Designing an antibody against a FixG immunoglobulin-like domain

A glutamate interrupts a run of mostly hydrophobic residues along one strand of our target, a FixG C-terminal immunoglobulin-like domain-containing protein from Bacillota. The binder is an antibody Fv whose heavy-chain CDR3 loop lies along that strand. Nothing here is measured: all structures and binding effects are computed predictions.

Target sequence: MKKKRRRISGTGRTTLSPVDGGKTGKIQPVLQYQKPFSRPGSLTELFLLLKNNTSRRVEGWLTITPPPRWGIEPGKRLMIAIRPGGTIMAEFYLATPDLPGPGPHLLQITVTERNDLLAEAAFDLRAGLLFPVDG

Starting design: VH: QVQLVQSGAEVKKPGSSVKVSCEASGVTFSNSLFSWVRQAPGQGLEWMGGISTNNGKTNYAQKFQGRVTITADGLTSTVYMELSRLRSEDTAVYFCARKNGVIYDLDDERYIWGQGTMVTVSA VL: DIQMTQSPSSLSASVGDRVTITCRASQSIFLNLNWYQQKPGKAPSLLIFSASFLQSGVPSRFSGSGSGTDFTLTISSLQPEDFATYYCQQRRSYPYTFGQGTKVEIK

Here is the predicted structure of the unmutated complex.
Amino acid sequence: MKKKRRRISGTGRTTLSPVDGGKTGKIQPVLQYQKPFSRPGSLTELFLLLKNNTSRRVEGWLTITPPPRWGIEPGKRLMIAIRPGGTIMAEFYLATPDLPGPGPHLLQITVTERNDLLAEAAFDLRAGLLFPVDG
Amino acid sequence: QVQLVQSGAEVKKPGSSVKVSCEASGVTFSNSLFSWVRQAPGQGLEWMGGISTNNGKTNYAQKFQGRVTITADGLTSTVYMELSRLRSEDTAVYFCARKNGVIYDLDDERYIWGQGTMVTVSA
Amino acid sequence: DIQMTQSPSSLSASVGDRVTITCRASQSIFLNLNWYQQKPGKAPSLLIFSASFLQSGVPSRFSGSGSGTDFTLTISSLQPEDFATYYCQQRRSYPYTFGQGTKVEIK
Repeated sequence: MKKKRRRISGTGRTTLSPVDGGKTGKIQPVLQYQKPFSRPGSLTELFLLLKNNTSRRVEGWLTITPPPRWGIEPGKRLMIAIRPGGTIMAEFYLATPDLPGPGPHLLQITVTERNDLLAEAAFDLRAGLLFPVDG
Repeated sequence: QVQLVQSGAEVKKPGSSVKVSCEASGVTFSNSLFSWVRQAPGQGLEWMGGISTNNGKTNYAQKFQGRVTITADGLTSTVYMELSRLRSEDTAVYFCARKNGVIYDLDDERYIWGQGTMVTVSA
Repeated sequence: DIQMTQSPSSLSASVGDRVTITCRASQSIFLNLNWYQQKPGKAPSLLIFSASFLQSGVPSRFSGSGSGTDFTLTISSLQPEDFATYYCQQRRSYPYTFGQGTKVEIK
């Protein structure tokens, strides 16, 4: 029996799809990381891909909301532009708190353009934790 | 197709200035951090300064403050480094390097270096 | 300025050996460390960014680890094409200083 996916230190990225129920048809988000969160207080770089499935240029705002008390850099709200059919990458860091608490540990994103909500999605960060979290 | 092409080698006298160009292609120029890094013969890499092309902000290592000027021209997608009051210790290969911003088109390169420009300062 | 100290300054190793190069920062740089490879007469090339992330196209035998002040570049099975000088660079704060370099010689 062969595993569908392998993780090797220093190679390949792990991909997370949004949890069900989000608005992801127009702007399709995917989250990636190479290194999981190895311990409480650890820092990891994340890569958010946003594919524009519409026929028009999107110019607007990406808002990234980490779970409570998690740190984020460079910031929560970033101006973006995506050509028709194009894909952009947003690079950012997340830091777990020393005591992350019980779940769910959701990273939430929205993409807005003027008055329109173009995407709304959440990612369950528990898949990237190498340590138990207590409630 | 993605590259940084620098101007050719230069021989300069002490006390003069040199201006090295770095022309970018295949990247989003307006979403870039360009750095200038030099390497004296047989020596290591030394960061001199950089420019963010989205706002024009520059930062220089203290050693070069007052002698180095880094500029960018978005119309030609070219970054320049000018080093004044040259002396023999400034003999080195000068590299430009480009990093994309944190928001970028997936087709954009993350890190690239120019081929280097030899600047020789001798009397 | 943040000082970056590499160790060793040079080393010799055989093809197939595991090679470890260390880099120490004078103050915490969190994960803001890059590793570069430079072959004679060439521009440097990026191997590792953000301490542990492998640049696209870099062979999987290269890996990086560490955070804060102590960082390691590892080559798990040295190859003839890995003869080069390796540099770390902190990118936490200006000026973005480099370590002094580690020359790797293959026998």

Binder residues carry HC or LC, for heavy or light chain, and all others belong to the target. Numbering is sequential along each chain. Initially, HC CDR3 pairs its backbone with Thr87, Met89 and that glutamate, Glu91, while the light chain covers Leu43, Glu45 and Phe47. Each mutant is compared with the working design, the best so far.

1. What does HC p.Tyr104Lys do in CDR3? It is predicted to diminish binding. The tyrosine packs against Met89 and Glu91 and hydrogen-bonds to both. Lysine might seem a natural partner for glutamate, but the mutant has no reliable pose, leaving its contacts uncertain.

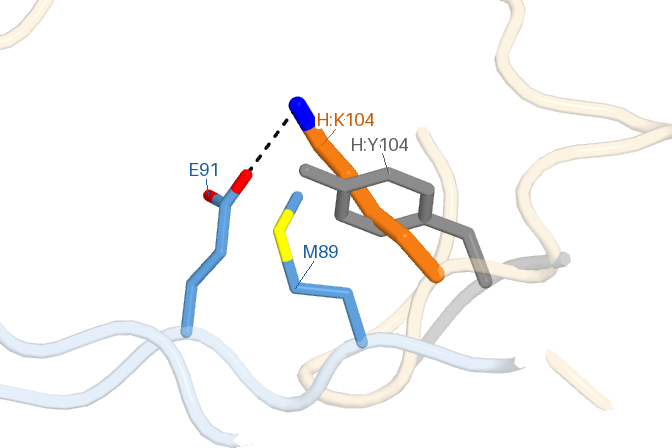
HC p.Tyr104Lys near Met89 and Glu91, with the old side chain gray, the new one orange and target residues blue. Each close-up shows one of several predicted models, with close polar atoms joined by dashes; the text goes by what most predictions agree on, which may be fewer bonds.

2. How does LC p.Asn32Arg fare in CDR1? It is predicted to boost binding greatly and becomes the working design. Asparagine only grazes Tyr93, whereas arginine packs against it and forms salt bridges with Glu45 and Glu91. A long, positive side chain probably suits this acidic pair. The pose also shifts, moving HC Ile103 from Leu78 and Ile80 onto Ile88.

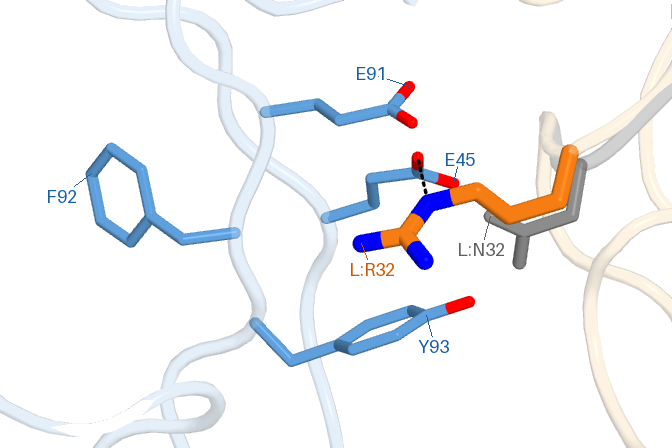
LC p.Asn32Arg with Glu45, Glu91, Phe92 and Tyr93, the old binder overlaid on the new pose.

3. What about HC p.Asn31Leu, in CDR1? It is predicted to be tolerated, with no clear gain, and is not kept. A hydrogen bond to the backbone of Met79 gives way to packing against that residue, apparently an even trade.

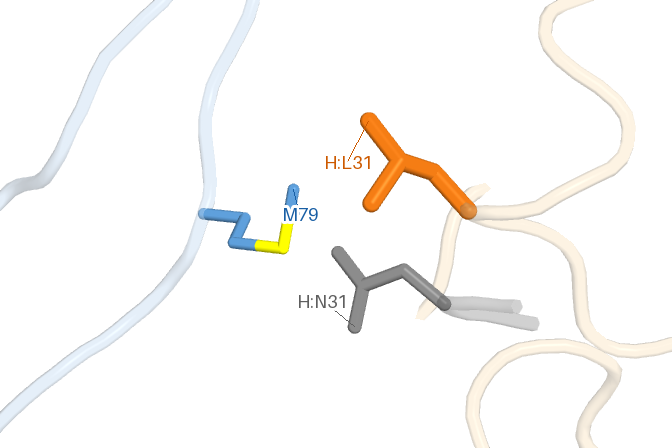
HC p.Asn31Leu beside Met79.

4. How does CDR3 respond to HC p.Val102Tyr? The substitution is expected to enhance affinity and is carried forward. Valine touches Pro74, Leu78 and Glu91; tyrosine packs only against Pro74 and keeps the backbone hydrogen bond to Glu91. A broad ring may fit the proline better, though the contacts alone do not explain the gain.

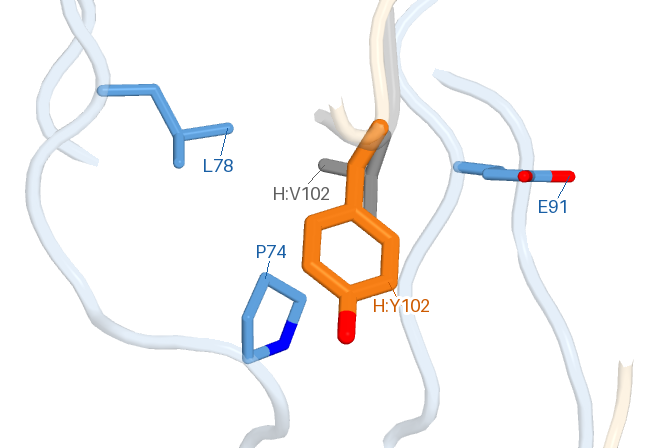
HC p.Val102Tyr with Pro74, Leu78 and Glu91.

5. What follows from HC p.Asp107Ser, farther along that loop? It is predicted to destabilize the complex. Aspartate hydrogen-bonds to the backbone of Thr87, while serine merely brushes Arg83, Gly86 and Thr87. The shorter, neutral side chain probably cannot supply the same anchor.

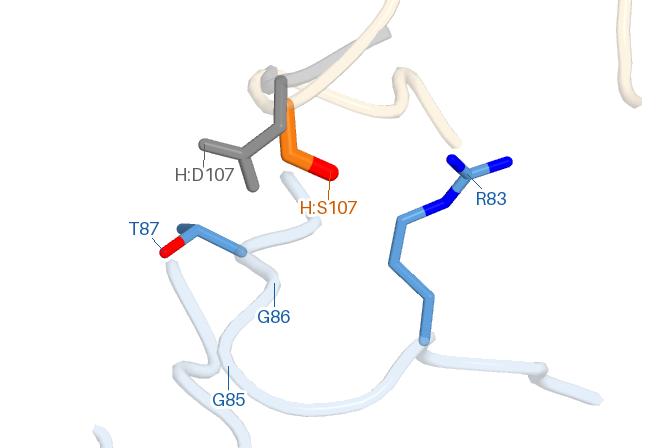
HC p.Asp107Ser near Arg83, Gly85, Gly86 and Thr87.

6. What happens with HC p.Lys99Asn, at the base of CDR3? It is predicted to be severely damaging. Lysine makes only faint contact with Glu91, and asparagine has no lasting target contact. HC Ile103, Leu106 and Asp107 each lose a contact too, though others form. The lysine may support the loop while offering a favorable charge near Glu91.

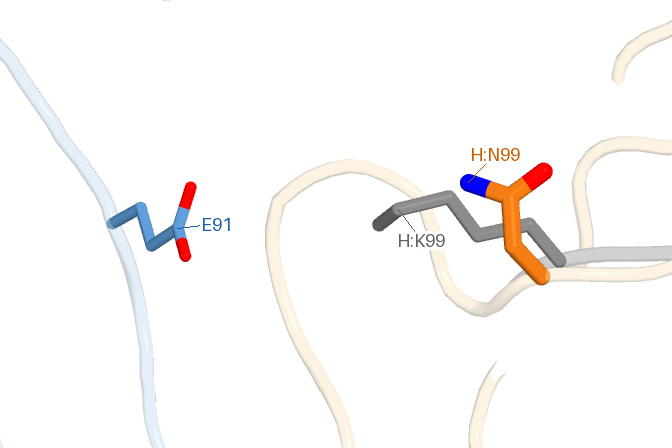
HC p.Lys99Asn near Glu91.

7. And LC p.Phe53Asp, in CDR2? It is expected to reduce affinity sharply. Phenylalanine packs against Arg13, Phe47 and Met89. Aspartate forms a salt bridge with Arg13 but abandons that packing, and the pose shifts. The charge pair seems a poor replacement for a ring.

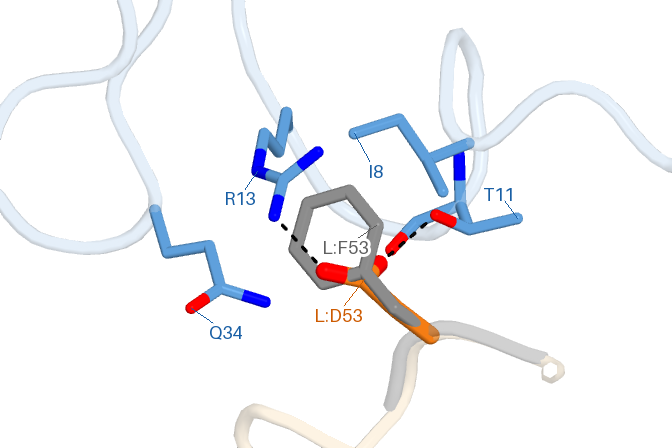
LC p.Phe53Asp with Ile8, Thr11, Arg13 and Gln34, the old binder overlaid on the new pose.

8. How does LC p.Phe53Tyr compare? It is predicted to be advantageous and joins the working design. The ring still rests on Arg13 and Met89, though no longer on Phe47. Its hydroxyl may suit these partly polar surroundings, but no hydrogen bond from it is evident. Contacts elsewhere also rearrange, so the cause is unclear.

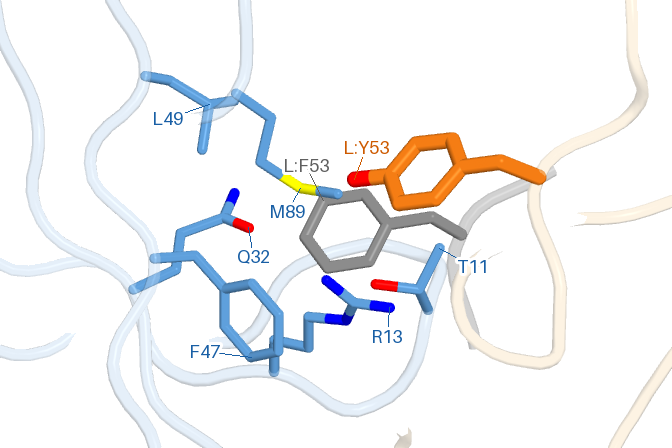
LC p.Phe53Tyr among Thr11, Arg13, Gln32, Phe47, Leu49 and Met89.

9. What does HC p.Tyr104Lys do in this background? It is predicted to diminish binding greatly. Here the tyrosine packs against Glu91 and pairs with the backbone of Met89. Lysine again yields no trustworthy pose, so the structural explanation stays open.

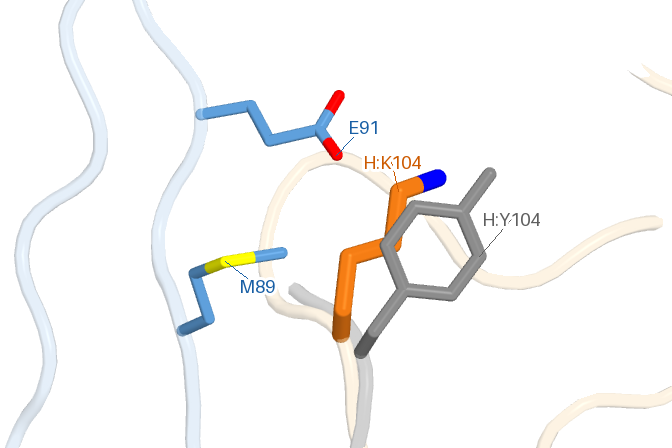
HC p.Tyr104Lys in the updated design, with Met89 and Glu91.

10. What about the opposite charge, HC p.Tyr104Asp? This mutant is predicted to destabilize the complex severely, and its pose is also uncertain. Repulsion from Glu91 is plausible, but since both charges fare poorly, losing the ring that lies against it is the simpler inference.

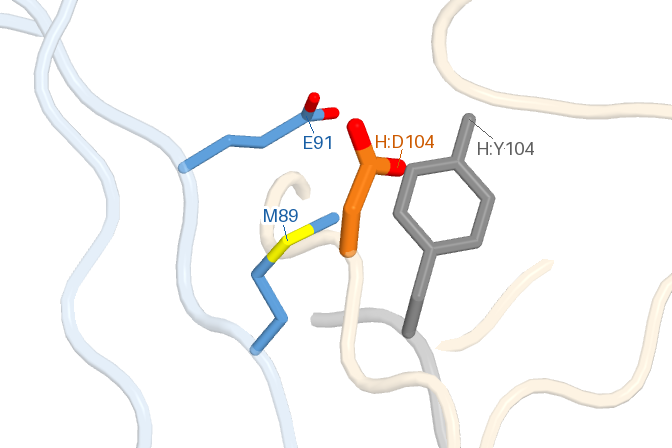
HC p.Tyr104Asp with Met89 and Glu91, the mutant overlaid on the earlier design's pose.

11. Where does LC p.Tyr53Ser lead? Affinity is expected to fall. Tyrosine covers Arg13 and Met89, whereas serine scarcely reaches Arg13, and LC Leu31 and Ser50 also lose contacts with that arginine. Together with the aspartate result, this suggests that the position needs aromatic bulk more than a polar group.

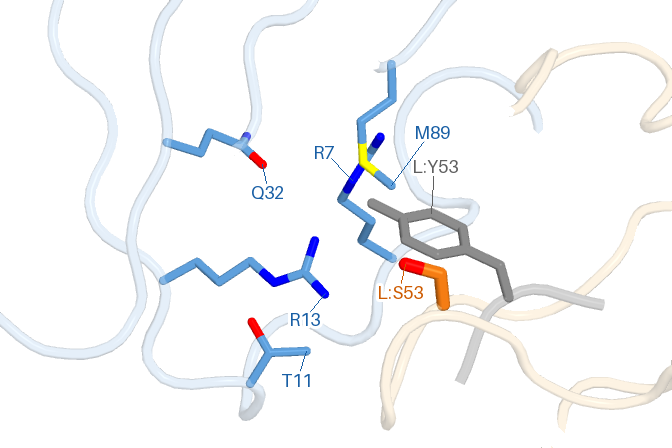
LC p.Tyr53Ser with Arg7, Thr11, Arg13, Gln32 and Met89.

12. Does HC p.Ser30Ala matter in CDR1? Predicted binding is essentially unchanged, and the serine stays. It only skims Met79, and alanine makes no persistent contact, so the hydroxyl probably contributes little.

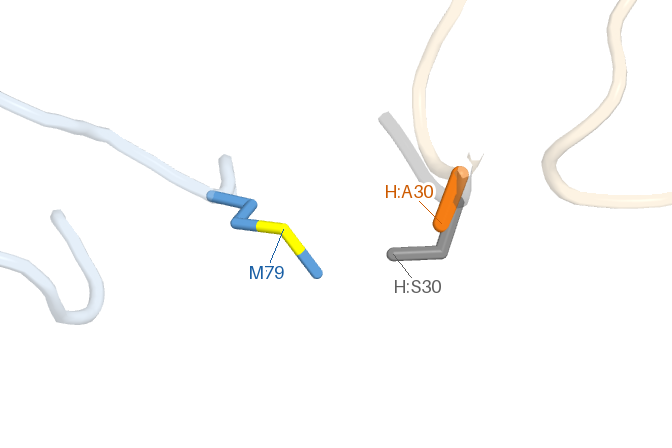
HC p.Ser30Ala near Met79.

13. What is the effect of LC p.Arg92Met in CDR3? It is predicted to diminish binding. Both side chains pack against Tyr93, so the contacts offer no clear explanation. Arginine's charge may interact favorably with the aromatic ring or with nearby acidic residues.

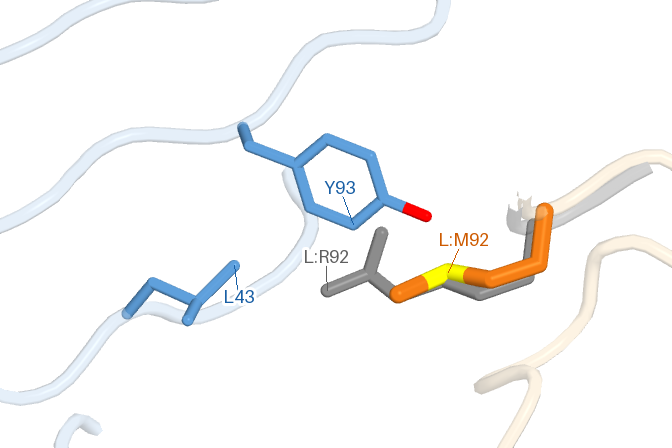
LC p.Arg92Met with Leu43 and Tyr93.

14. How does HC p.Tyr102Phe behave? It is predicted to be tolerated without improving binding, so tyrosine remains. Phenylalanine keeps the Pro74 contact and the backbone bond to Glu91, while its other packing moves from Leu78 to Glu91. The earlier gain over valine therefore seems to come from the ring, with the hydroxyl dispensable.

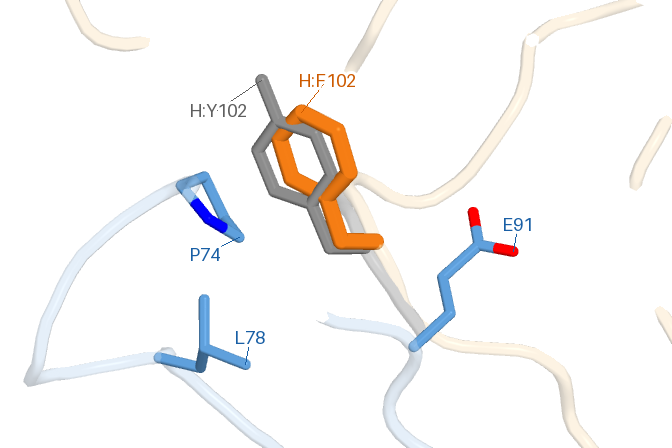
HC p.Tyr102Phe with Pro74, Leu78 and Glu91.

15. What comes of HC p.Tyr104Leu? It is predicted to be highly damaging. Leucine preserves the backbone bond to Met89 and packs against both Met89 and Glu91, so local contacts do not account for the drop. Elsewhere, HC Asn31 leaves Met79 and LC Phe30 leaves Thr44. Taken with lysine and aspartate, this points to a need for tyrosine's particular shape or chemistry.

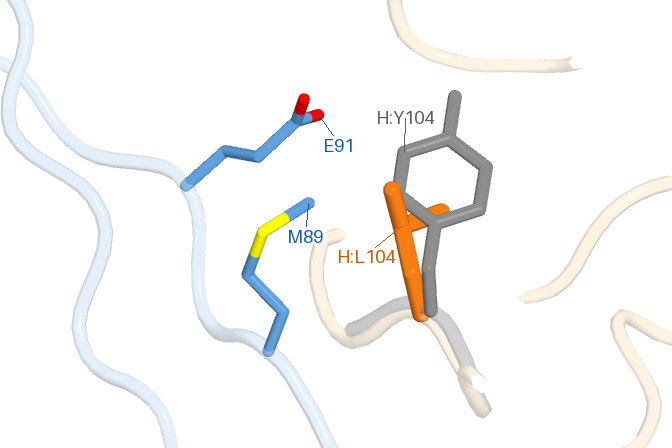
HC p.Tyr104Leu against Met89 and Glu91.

16. How does HC p.Leu106Val play out in CDR3? It is expected to reduce affinity substantially. Both residues bond to the backbone of Thr87 and pack against Thr87 and Met89, but valine touches Ile88 instead of Leu49, and the pose shifts. Leucine's extra reach probably helps seat the loop.

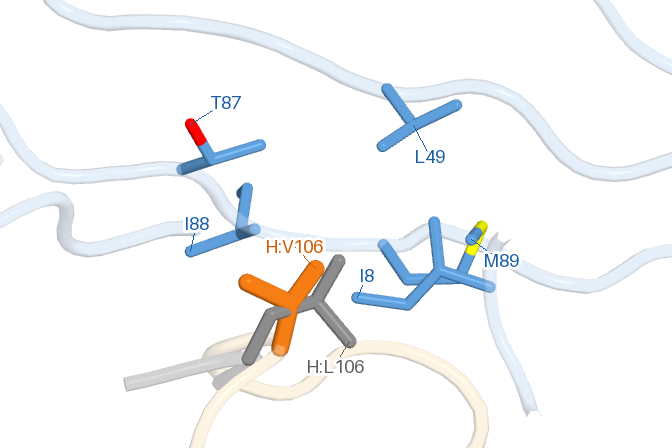
HC p.Leu106Val with Ile8, Leu49, Thr87, Ile88 and Met89.

The best design overall carries LC p.Asn32Arg + HC p.Val102Tyr + LC p.Phe53Tyr. It is predicted to bind much more strongly than the starting design, and its interface is modelled with confidence.

Final design: VH: QVQLVQSGAEVKKPGSSVKVSCEASGVTFSNSLFSWVRQAPGQGLEWMGGISTNNGKTNYAQKFQGRVTITADGLTSTVYMELSRLRSEDTAVYFCARKNGYIYDLDDERYIWGQGTMVTVSA VL: DIQMTQSPSSLSASVGDRVTITCRASQSIFLRLNWYQQKPGKAPSLLIFSASYLQSGVPSRFSGSGSGTDFTLTISSLQPEDFATYYCQQRRSYPYTFGQGTKVEIK

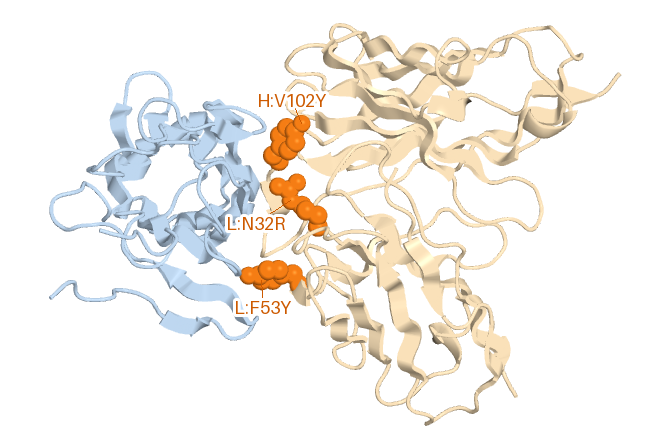
The final complex, with the target pale blue, the binder pale orange and side chains that differ from the start as orange spheres.

So what does this target want? The predictions favor an HC CDR3 that pairs its backbone with Thr87, Met89 and Glu91. Along it, they favor an aromatic ring at HC 102 against Pro74, tyrosine at HC 104 over Glu91, leucine at HC 106 reaching Leu49, and aspartate at HC 107 bonding to the Thr87 backbone.

They also favor positive charge near the target's glutamates. LC Arg32 bridges Glu45 and Glu91, and HC Lys99 forms a salt bridge with Glu91 in the final model. Alongside these, arginine is preferred at LC 92 against Tyr93, and tyrosine at LC 53 across Arg13 and Met89. HC 30 and 31 appear more forgiving.

The predictions argue against shortening HC Leu106 or Asp107, neutralizing HC Lys99 or LC Arg92, and trading the rings at HC 104 or LC 53 for small, aliphatic or charged side chains, even where a salt bridge is on offer.